The target was a DUF2493 domain-containing protein, or possibly one domain of it.

Target sequence: MKVIVAGSRGITDYELIRTALDEARNRGLNITAIVDGMARGIDCLASRYATENGIDNIRVAADWKRYGKGAGILRNEQMAEIADALIAVWDGKSPGTLHMIECAKAKGLKNISIISVDKGIKTTTLLAGGNE

Starting nanobody (VHH), numbered sequentially along the chain: QVQLVESGGGLVQVGGSLRLSCVVSGSISRLYYMGWYRQAPGKRREMVADILGVDDINYAGSVKGRFTISRDNAKKTSYLQMNNVKPEDTGVYYCRLISGGDYWGQGTQVTVSS

This is the structural model for those sequences.
């Protein structure tokens, strides 16, 4: 499966990402590629994980010159078109991460994991892929 | 499909107020990015104000403190409240939506007169 890893730019805890991806693989998620949006924070950590584990890394850039602050919206929609699953690390506030989650639901991705981080407290929510 | 229709433009006196509206129609569940842009004759289209998500709001320096952008997701509408208008605010005002694509309205003329 191609797995989007997305999250809030302020979260820099590699162990969080490593644990989440390792647990997903232990649950039987066959990760053939990691898809990230080239943002700082979680996206960079996902790219590092891919490199360290010999997993292909598909990086999708936002066109900031053409779309300004809206570029992340279109980039997230592109990632949802190519991927099969999402692991999102969300501070509960980032609108870009919320949009990525909603894109994944609308596209009917089969595995959606949301790791909510609030003042260091972690909560994981597993969603079946939405459809229709 | 997705259409943006601006309204509320017209003639306004210097120091006056005007409220622009942009109604979005079509298959859009949420207004993630809404922006207001303007173009004066002979000038490039410039960002006036935009909003991303709930509280990521930015203004051009020339309008800060005078203009307010808002958005109503339930009505699929963005507003630009223009207060204390100046002659340099004259131009065509366009709304922009980035959600499932990059969409522009047709524009609404604002003319500031003394």
């Amino acid at each position: 499966m191609k797995v989007i890893v997305a999250g809030s730019r302020g979260i820099t805890d590699y162990e969080l990402i490593r644990t989440a991806l390792d647990e997903a693989r232990n649950r039987g998620l066959n990760i053939t590629a990691i898809v990230d949006g080239m943002a700082r924070g979680i996206d960079c950590l996902a790219s590092r994980y891919a490199t360290e584990n010999g997993i292909d890394n598909i990086r999708v850039a936002a066109d900031w010159k053409r779309y300004g602050k809206g570029a992340g919206i279109l980039r997230n929609e592109q990632m949802a078109e190519i991927a099969d699953a999402l692991i999102a690390v969300w501070d509960g506030k980032s609108p870009g991460t919320l949009h990525m989650i909603e894109c994944a639901k609308a596209k009917g991705l089969k595995n959606i994991s949301i790791i909510s981080v609030d003042k260091g407290i972690k909560t994981t929510t597993l969603l079946a892929g939405g459809n229709e | 499909q997705v259409q943006l229709v601006e309204s509320g433009g017209g003639l306004v006196q210097v120091g006056g107020s005007l409220r622009l509206s942009c109604v979005v129609s079509g298959s859009i569940s949420r207004l993630y990015y809404m922006g207001w842009y303007r173009q004066a004759p002979g000038k490039r289209r410039e960002m006036v104000a935009d909003i991303l998500g709930v509280d990521d709001i930015n203004y051009a320096g020339s309008v800060k403190g005078r203009f307010t952008i808002s958005r109503d997701n339930a009505k699929k509408t963005s507003y630009l409240q223009m207060n204390n208008v100046k002659p340099e605010d004259t131009g065509v005002y366009y709304c922009r939506l980035i959600s499932g694509g990059d969409y522009w309205g047709q524009g609404t003329q604002v003319t500031v007169s003394s």

All structures and binding effects described here came from computation, and none was measured.

The predicted effect of D56W/G100Y on affinity was strongly detrimental. In the starting design, D56 in the binder's CDR2 lay against target K69, forming a salt bridge and a backbone hydrogen bond with it. G100 in CDR3 made a backbone hydrogen bond to target E77. The variant had no reliable pose, so its contacts could not be read. Tryptophan removed a charge that complemented the lysine, and tyrosine added bulk where the backbone approached the target, but the loss could not be assigned to either swap.

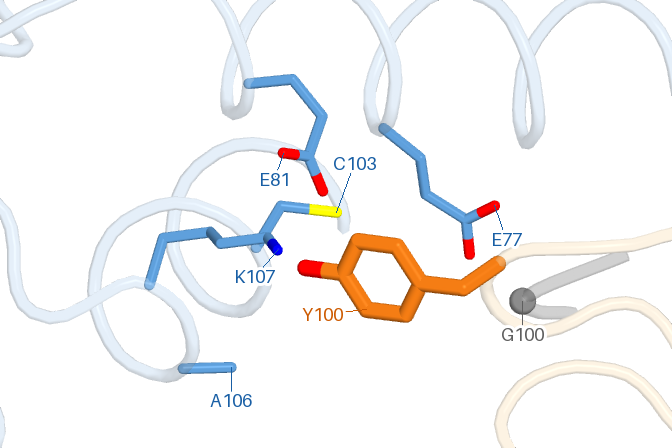
G100Y near target E77, E81, C103, A106 and K107, with the old side chain in gray, the new one in orange and target residues in blue. Here and below, any dashes link polar atoms that lie close in one sampled model; the text counts only contacts that most of the models share.

The binder was next changed by Y33I, and a large impairment of binding was predicted. Y33 in CDR1 had rested against target K69 and G70, whereas the isoleucine variant could not be placed with confidence. A flat ring can cover the exposed backbone at a glycine and the aliphatic stem of a lysine. The shorter, branched isoleucine probably could not reproduce that fit.

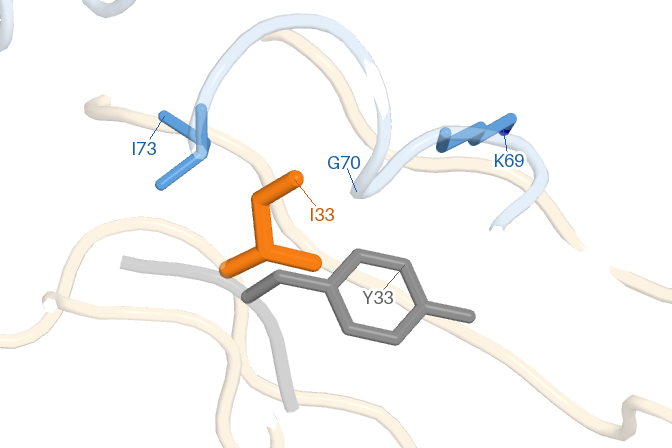
Y33I with target K69, G70 and I73.

Variant D50N/G53R was predicted to bind more loosely than the running best, still the starting design. Both positions lay in CDR2, where D50 had formed a salt bridge with target K69 and G53 had made no persistent contact. No dependable pose emerged. Asparagine kept the size of aspartate but gave up its charge, and arginine brought a long cation into a loop facing a lysine. Either could have been unfavorable.

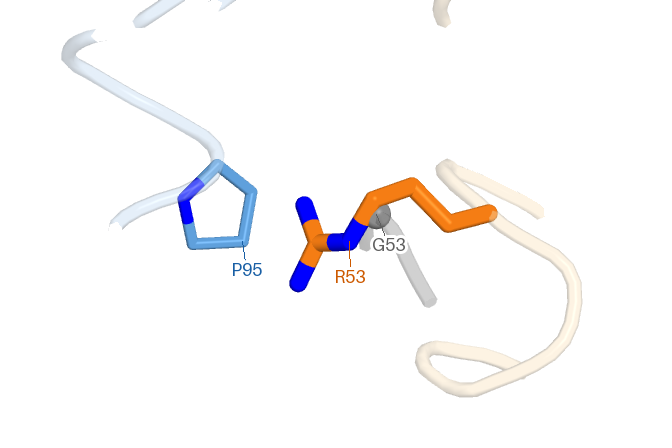
G53R with target P95.

Per the model, binding after L52I/G100A moved sharply downward from the running best. Binder L52 in CDR2 had leaned on target K69 and I73, while G100 had supplied the backbone hydrogen bond to target E77. Although both swaps were chemically modest, the pose became uncertain. Isoleucine branches closer to the backbone than leucine, and alanine restricts conformations open to glycine, but neither effect was tested alone.

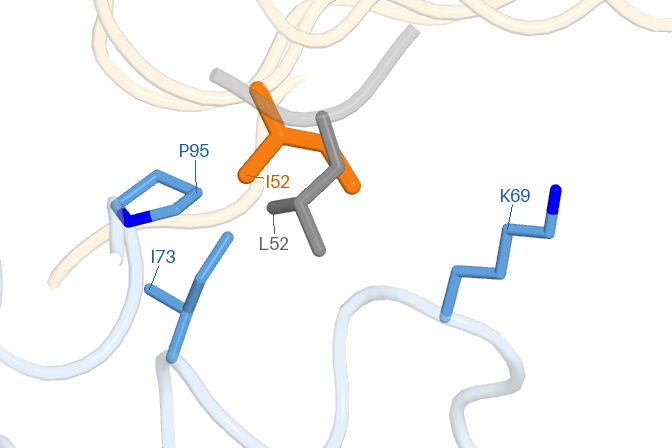
L52I with target K69, I73 and P95.

For Y32R, no appreciable effect on affinity was expected. Y32 in the binder's CDR1 had lain against target I73 and H99 and hydrogen-bonded to target E102. Arginine kept the same packing partners and replaced the hydrogen bond with a salt bridge. The position appeared to accept either side chain because each offers a nonpolar body and a hydrogen-bond donor at its tip. The added charge brought no evident benefit, and Y32 was retained.

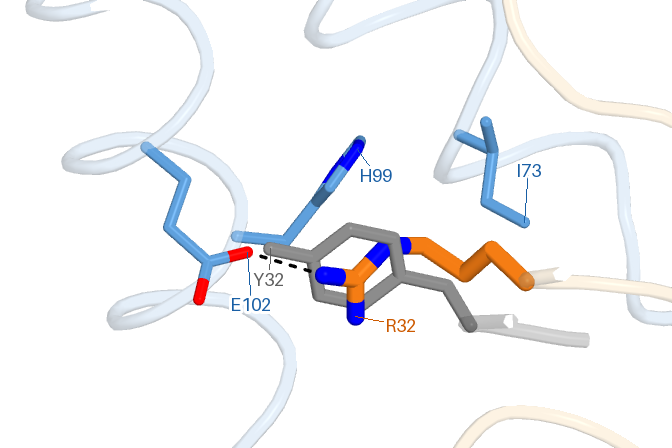
Y32R with target I73, H99 and E102.

Changing the binder by Y32F/I98W led to a large predicted impairment. Phenylalanine lacked the hydroxyl with which Y32 had reached target E102. I98 in CDR3 had nestled among target Y67, G70, I73 and L74, a largely nonpolar helical patch that tryptophan may have been too large to fit. That explanation remained tentative, since the swaps came together and the variant had no trustworthy pose.

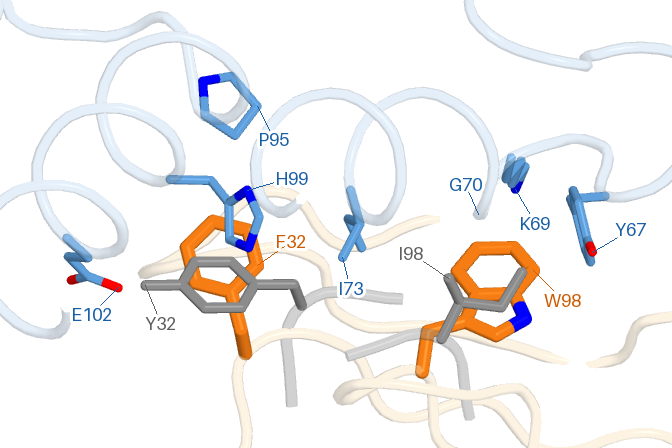
I98W and Y32F with target Y67, K69, G70, I73, P95, H99 and E102.

Variant D56R was computed to be a far looser binder than the running best. The swap reversed the charge of the CDR2 residue that had been paired with target K69, and no convincing complex was obtained. Loss of the salt bridge, compounded by repulsion between arginine and lysine, was the simplest interpretation. Because it was made alone, this swap showed directly that position 56 was sensitive.

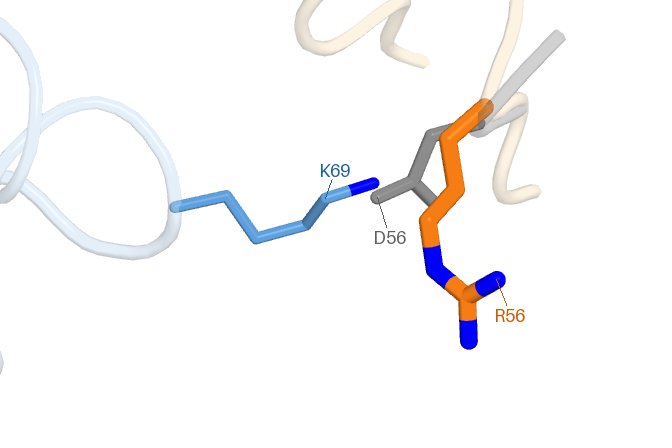
D56R, laid onto the earlier design's pose, with target K69.

Modelled binding after N58D moved upward relative to the running best. N58, at the end of the binder's CDR2, had only grazed target K69, whereas aspartate formed a salt bridge with it. The two side chains are nearly the same shape, so the gain probably came from adding negative charge beside a lysine already flanked by binder D50 and D56. N58D was carried forward in the new running best.

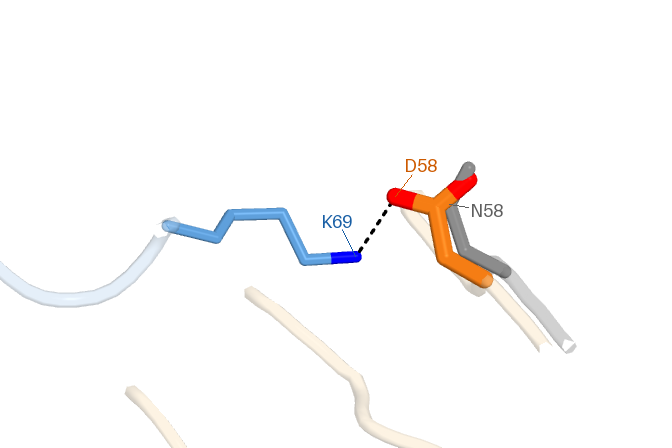
N58D with target K69.

The expected effect of R30N on affinity was negligible. R30 in CDR1 had formed a salt bridge with target E102, and asparagine instead hydrogen-bonded to target H99. Nearby, binder Y32 lost its hydrogen bond to E102 and came to rest against target L98. Either the new contacts offset the old ones or the polar links to E102 had contributed little. R30 was kept.

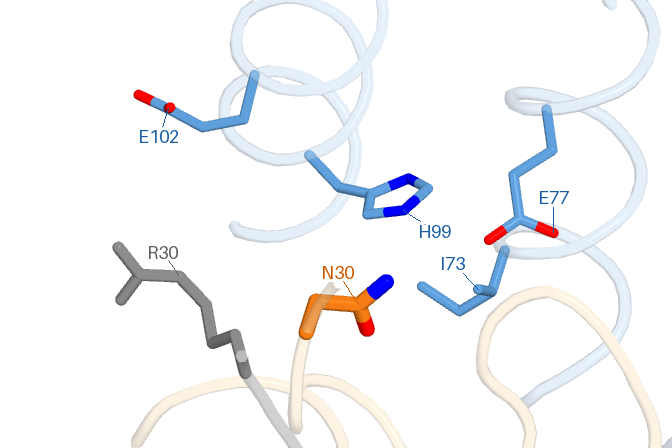
R30N with target I73, E77, H99 and E102.

The binder was then changed by D56T, with impaired binding as the predicted consequence. The aspartate's salt bridge, backbone hydrogen bond and packing with target K69 all disappeared, and threonine merely brushed target P95. Binder L52 also lost contact with K69, and R96 in CDR3 no longer lay against target Y67. A small, neutral polar residue thus did not substitute for aspartate, which suggested that the cost of D56R had involved more than repulsion.

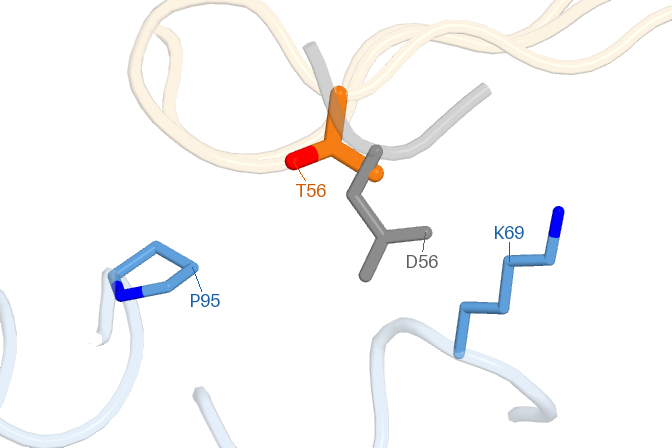
D56T with target K69 and P95.

Variant G53Y was predicted to bind more tightly than the running best. G53 in CDR2 had made only glancing contact with target P95. Tyrosine settled against target I73 and P95 and hydrogen-bonded to the P95 backbone, while binder V54 also came into contact with that proline. In exchange, binder D50 lost its salt bridge to target K69, D56 lost its backbone hydrogen bond to K69, and L52 lost contact with I73. Covering nonpolar surface with an aromatic ring apparently outweighed these losses. The variant, carrying G53Y and N58D, became the running best.

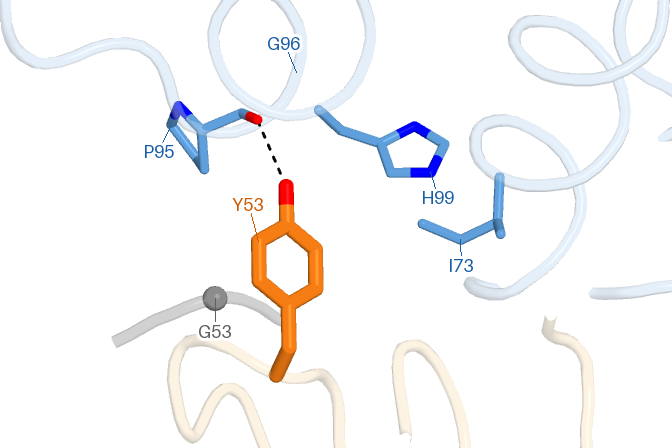
G53Y with target I73, P95, G96 and H99.

Per the model, Y33F/Y53N moved binding downward from the running best. In CDR1, phenylalanine preserved the contacts of Y33 with target K69 and G70. In CDR2, asparagine gave up the tyrosine's packing and hydrogen bond and only skimmed target P95, from which binder V54 also withdrew. Binder L52 regained target I73, and R96 regained target Y67 and a hydrogen bond to the backbone of target R66, but these did not compensate. The contacts pointed toward loss of the ring at position 53, although a cost from removing the Y33 hydroxyl could not be excluded.

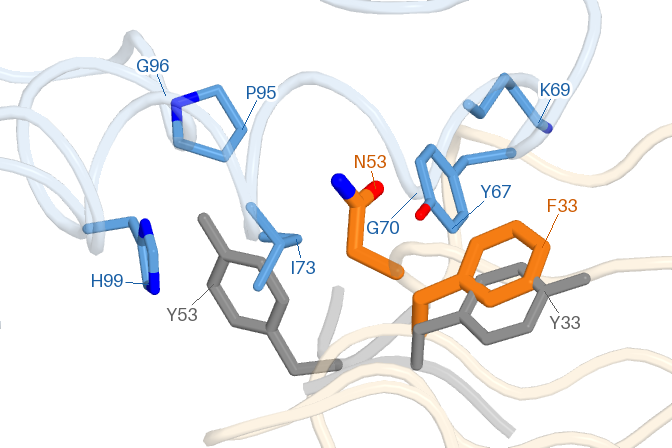
Y33F and Y53N with target Y67, K69, G70, I73, P95, G96 and H99.

The computed effect of D50G/D56H on affinity was highly detrimental. By this stage binder D50 was only marginally in contact with target K69, while D56 still lay against the lysine and formed a salt bridge with it. The variant removed both acids from CDR2 and yielded no well-defined pose. Loss of D56 was consistent with the earlier results at that position, but glycine at position 50 could also have weakened the local structure or the overall attraction to K69.

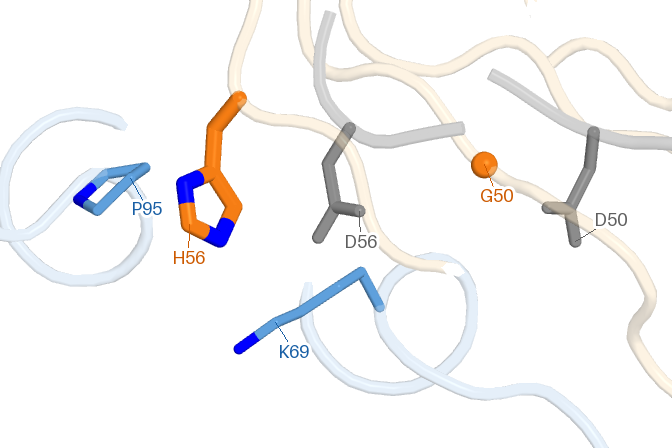
D56H and D50G with target K69 and P95.

When the binder was changed by I98R, a severe impairment of binding was predicted. The CDR3 isoleucine had fitted against target Y67, G70, I73 and L74, and with arginine the binder could not be reliably positioned. Burying a long, charged side chain against this patch would probably cost hydration without supplying a charged partner. Unlike position 32, where arginine had reached a glutamate, this site appeared to need a compact nonpolar residue.

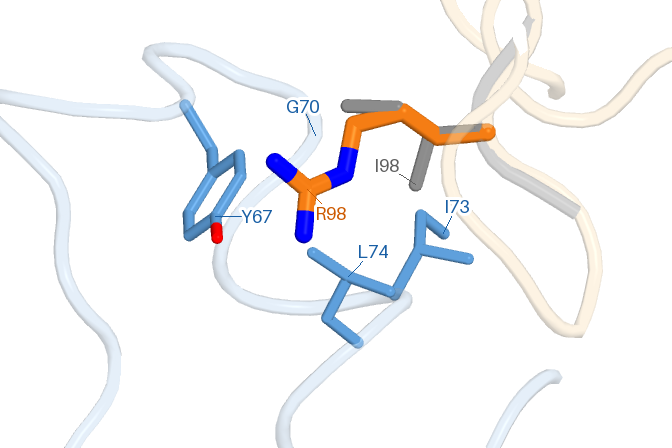
I98R, laid onto the earlier design's pose, with target Y67, G70, I73 and L74.

Variant L52V/V54K was computed to be a tighter binder than the running best. Within CDR2, valine kept the contact of L52 with target K69, while lysine gave up the contact of V54 with target P95 and found no stable partner. Binder Y53 gained contact with target G96 but lost its hydrogen bond to the P95 backbone. Binder D56 no longer lay against K69, though it kept the salt bridge. In CDR3, R96 again reached target Y67 and the R66 backbone. The loops may have seated better overall, but these mixed changes did not clearly explain the gain or attribute it to either swap. Both were carried forward in the new running best.

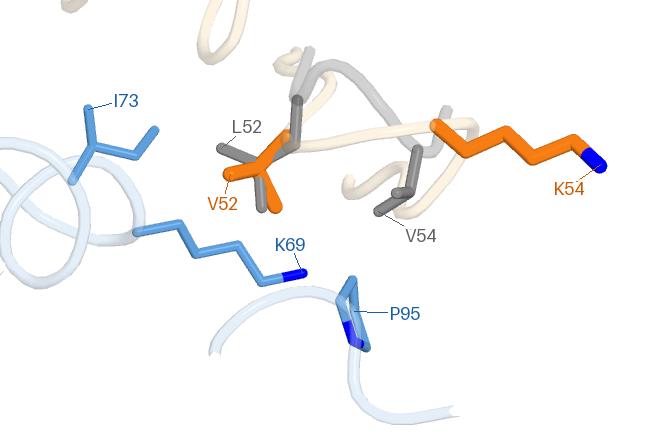
L52V and V54K with target K69, I73 and P95.

Relative to the running best, modelled binding after D56Y/I98L moved downward. Tyrosine in CDR2 exchanged the salt bridge with target K69 for contact with target P95. Leucine in CDR3 still met target Y67, G70 and L74 but no longer reached I73. Both changes were plausible costs, and they were not separated. The loss of the salt bridge fitted the pattern of every other replacement of D56.

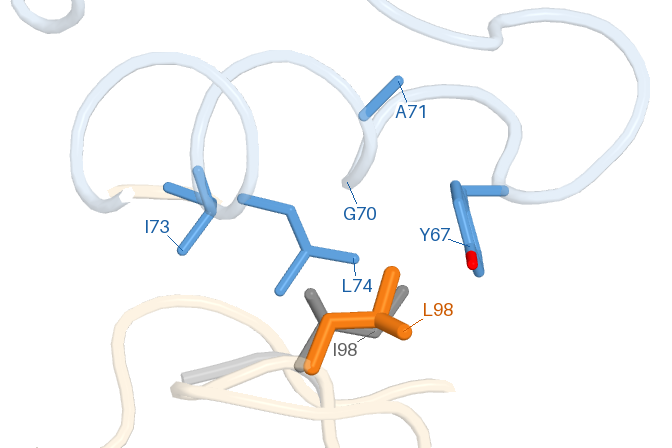
I98L with target Y67, G70, A71, I73 and L74.

For R30S, essentially no effect on affinity was predicted. Serine in CDR1 abandoned the salt bridge to target E102 and made no lasting contact in its place. Together with R30N, this suggested that the bridge added little, perhaps because charges exposed to water gain little by pairing. The running best kept R30.

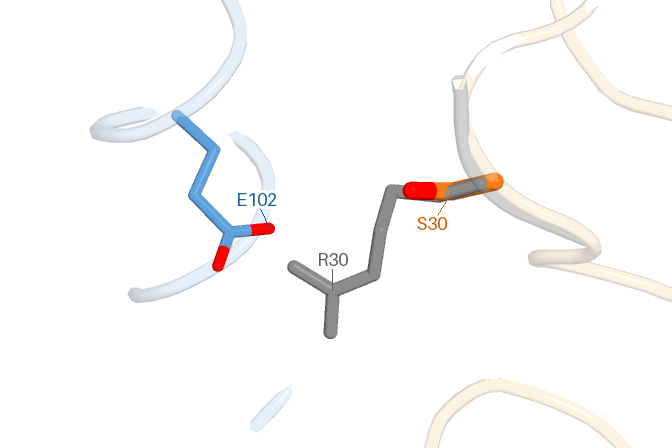
R30S with target E102.

The binder was changed by Y53G, and the predicted result was a large impairment. In the running best, this CDR2 tyrosine had spanned target I73, P95, G96 and H99, whereas glycine made no sustained contact. Binder D50 recovered its salt bridge to target K69 and D56 its backbone hydrogen bond, yet these did not make up the loss. The reversion supported the inference from G53Y that covering this surface was worth more than the extra polar links to K69.

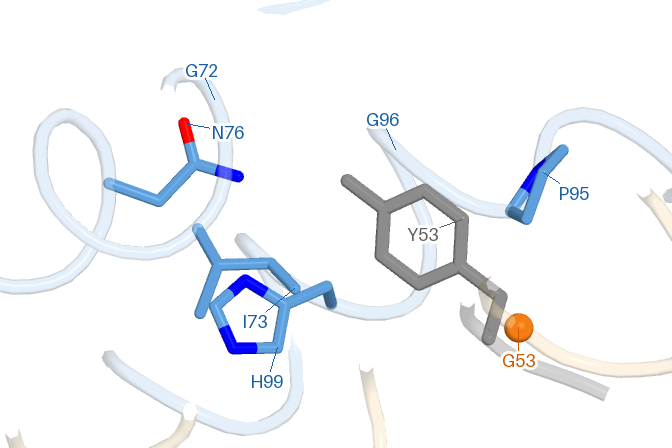
Y53G with target G72, I73, N76, P95, G96 and H99.

The best design overall carried L52V/G53Y/V54K/N58D, all in CDR2. It was predicted to bind far better than the starting design, and its interface was modelled with confidence.

Final sequence: QVQLVESGGGLVQVGGSLRLSCVVSGSISRLYYMGWYRQAPGKRREMVADIVYKDDIDYAGSVKGRFTISRDNAKKTSYLQMNNVKPEDTGVYYCRLISGGDYWGQGTQVTVSS

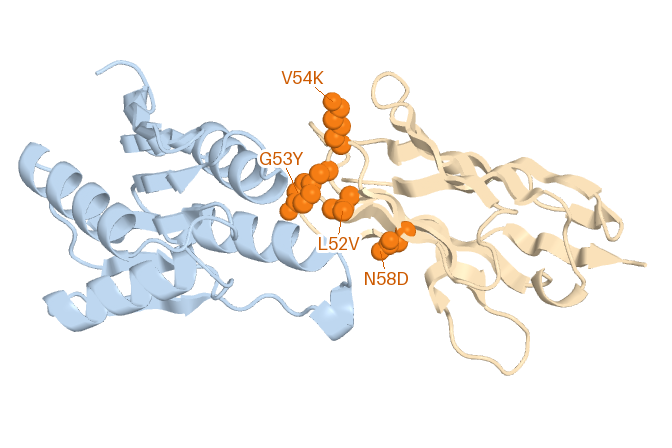
The whole final complex, with the target in pale blue, the binder in pale orange and the side chains that differ from the start as orange spheres.

Taken together, the predictions favored a binder that met target K69, a loop residue, with negative charge and covered the neighboring helical surfaces with well-fitted side chains. Aspartates at binder positions 56 and 58 supplied the charge. Binder Y53 covered target I73, P95, G96 and H99, Y33 offered a ring to target K69 and G70, and I98 filled the nonpolar patch of target Y67, G70, I73 and L74. V52 and K54 were favored as a pair. Binder R96 and D102 also contacted target Y67 but were never varied. The side facing target E102 was more permissive, accepting tyrosine or arginine at binder position 32 and arginine, asparagine or serine at position 30.

The predictions disfavored neutral or positive replacements for binder D56, isoleucine at position 33, arginine at position 98 and loss of the ring at position 53. They also gave reason for caution about replacing D50 or G100, or putting leucine or tryptophan at position 98, although those swaps were tested only in combination.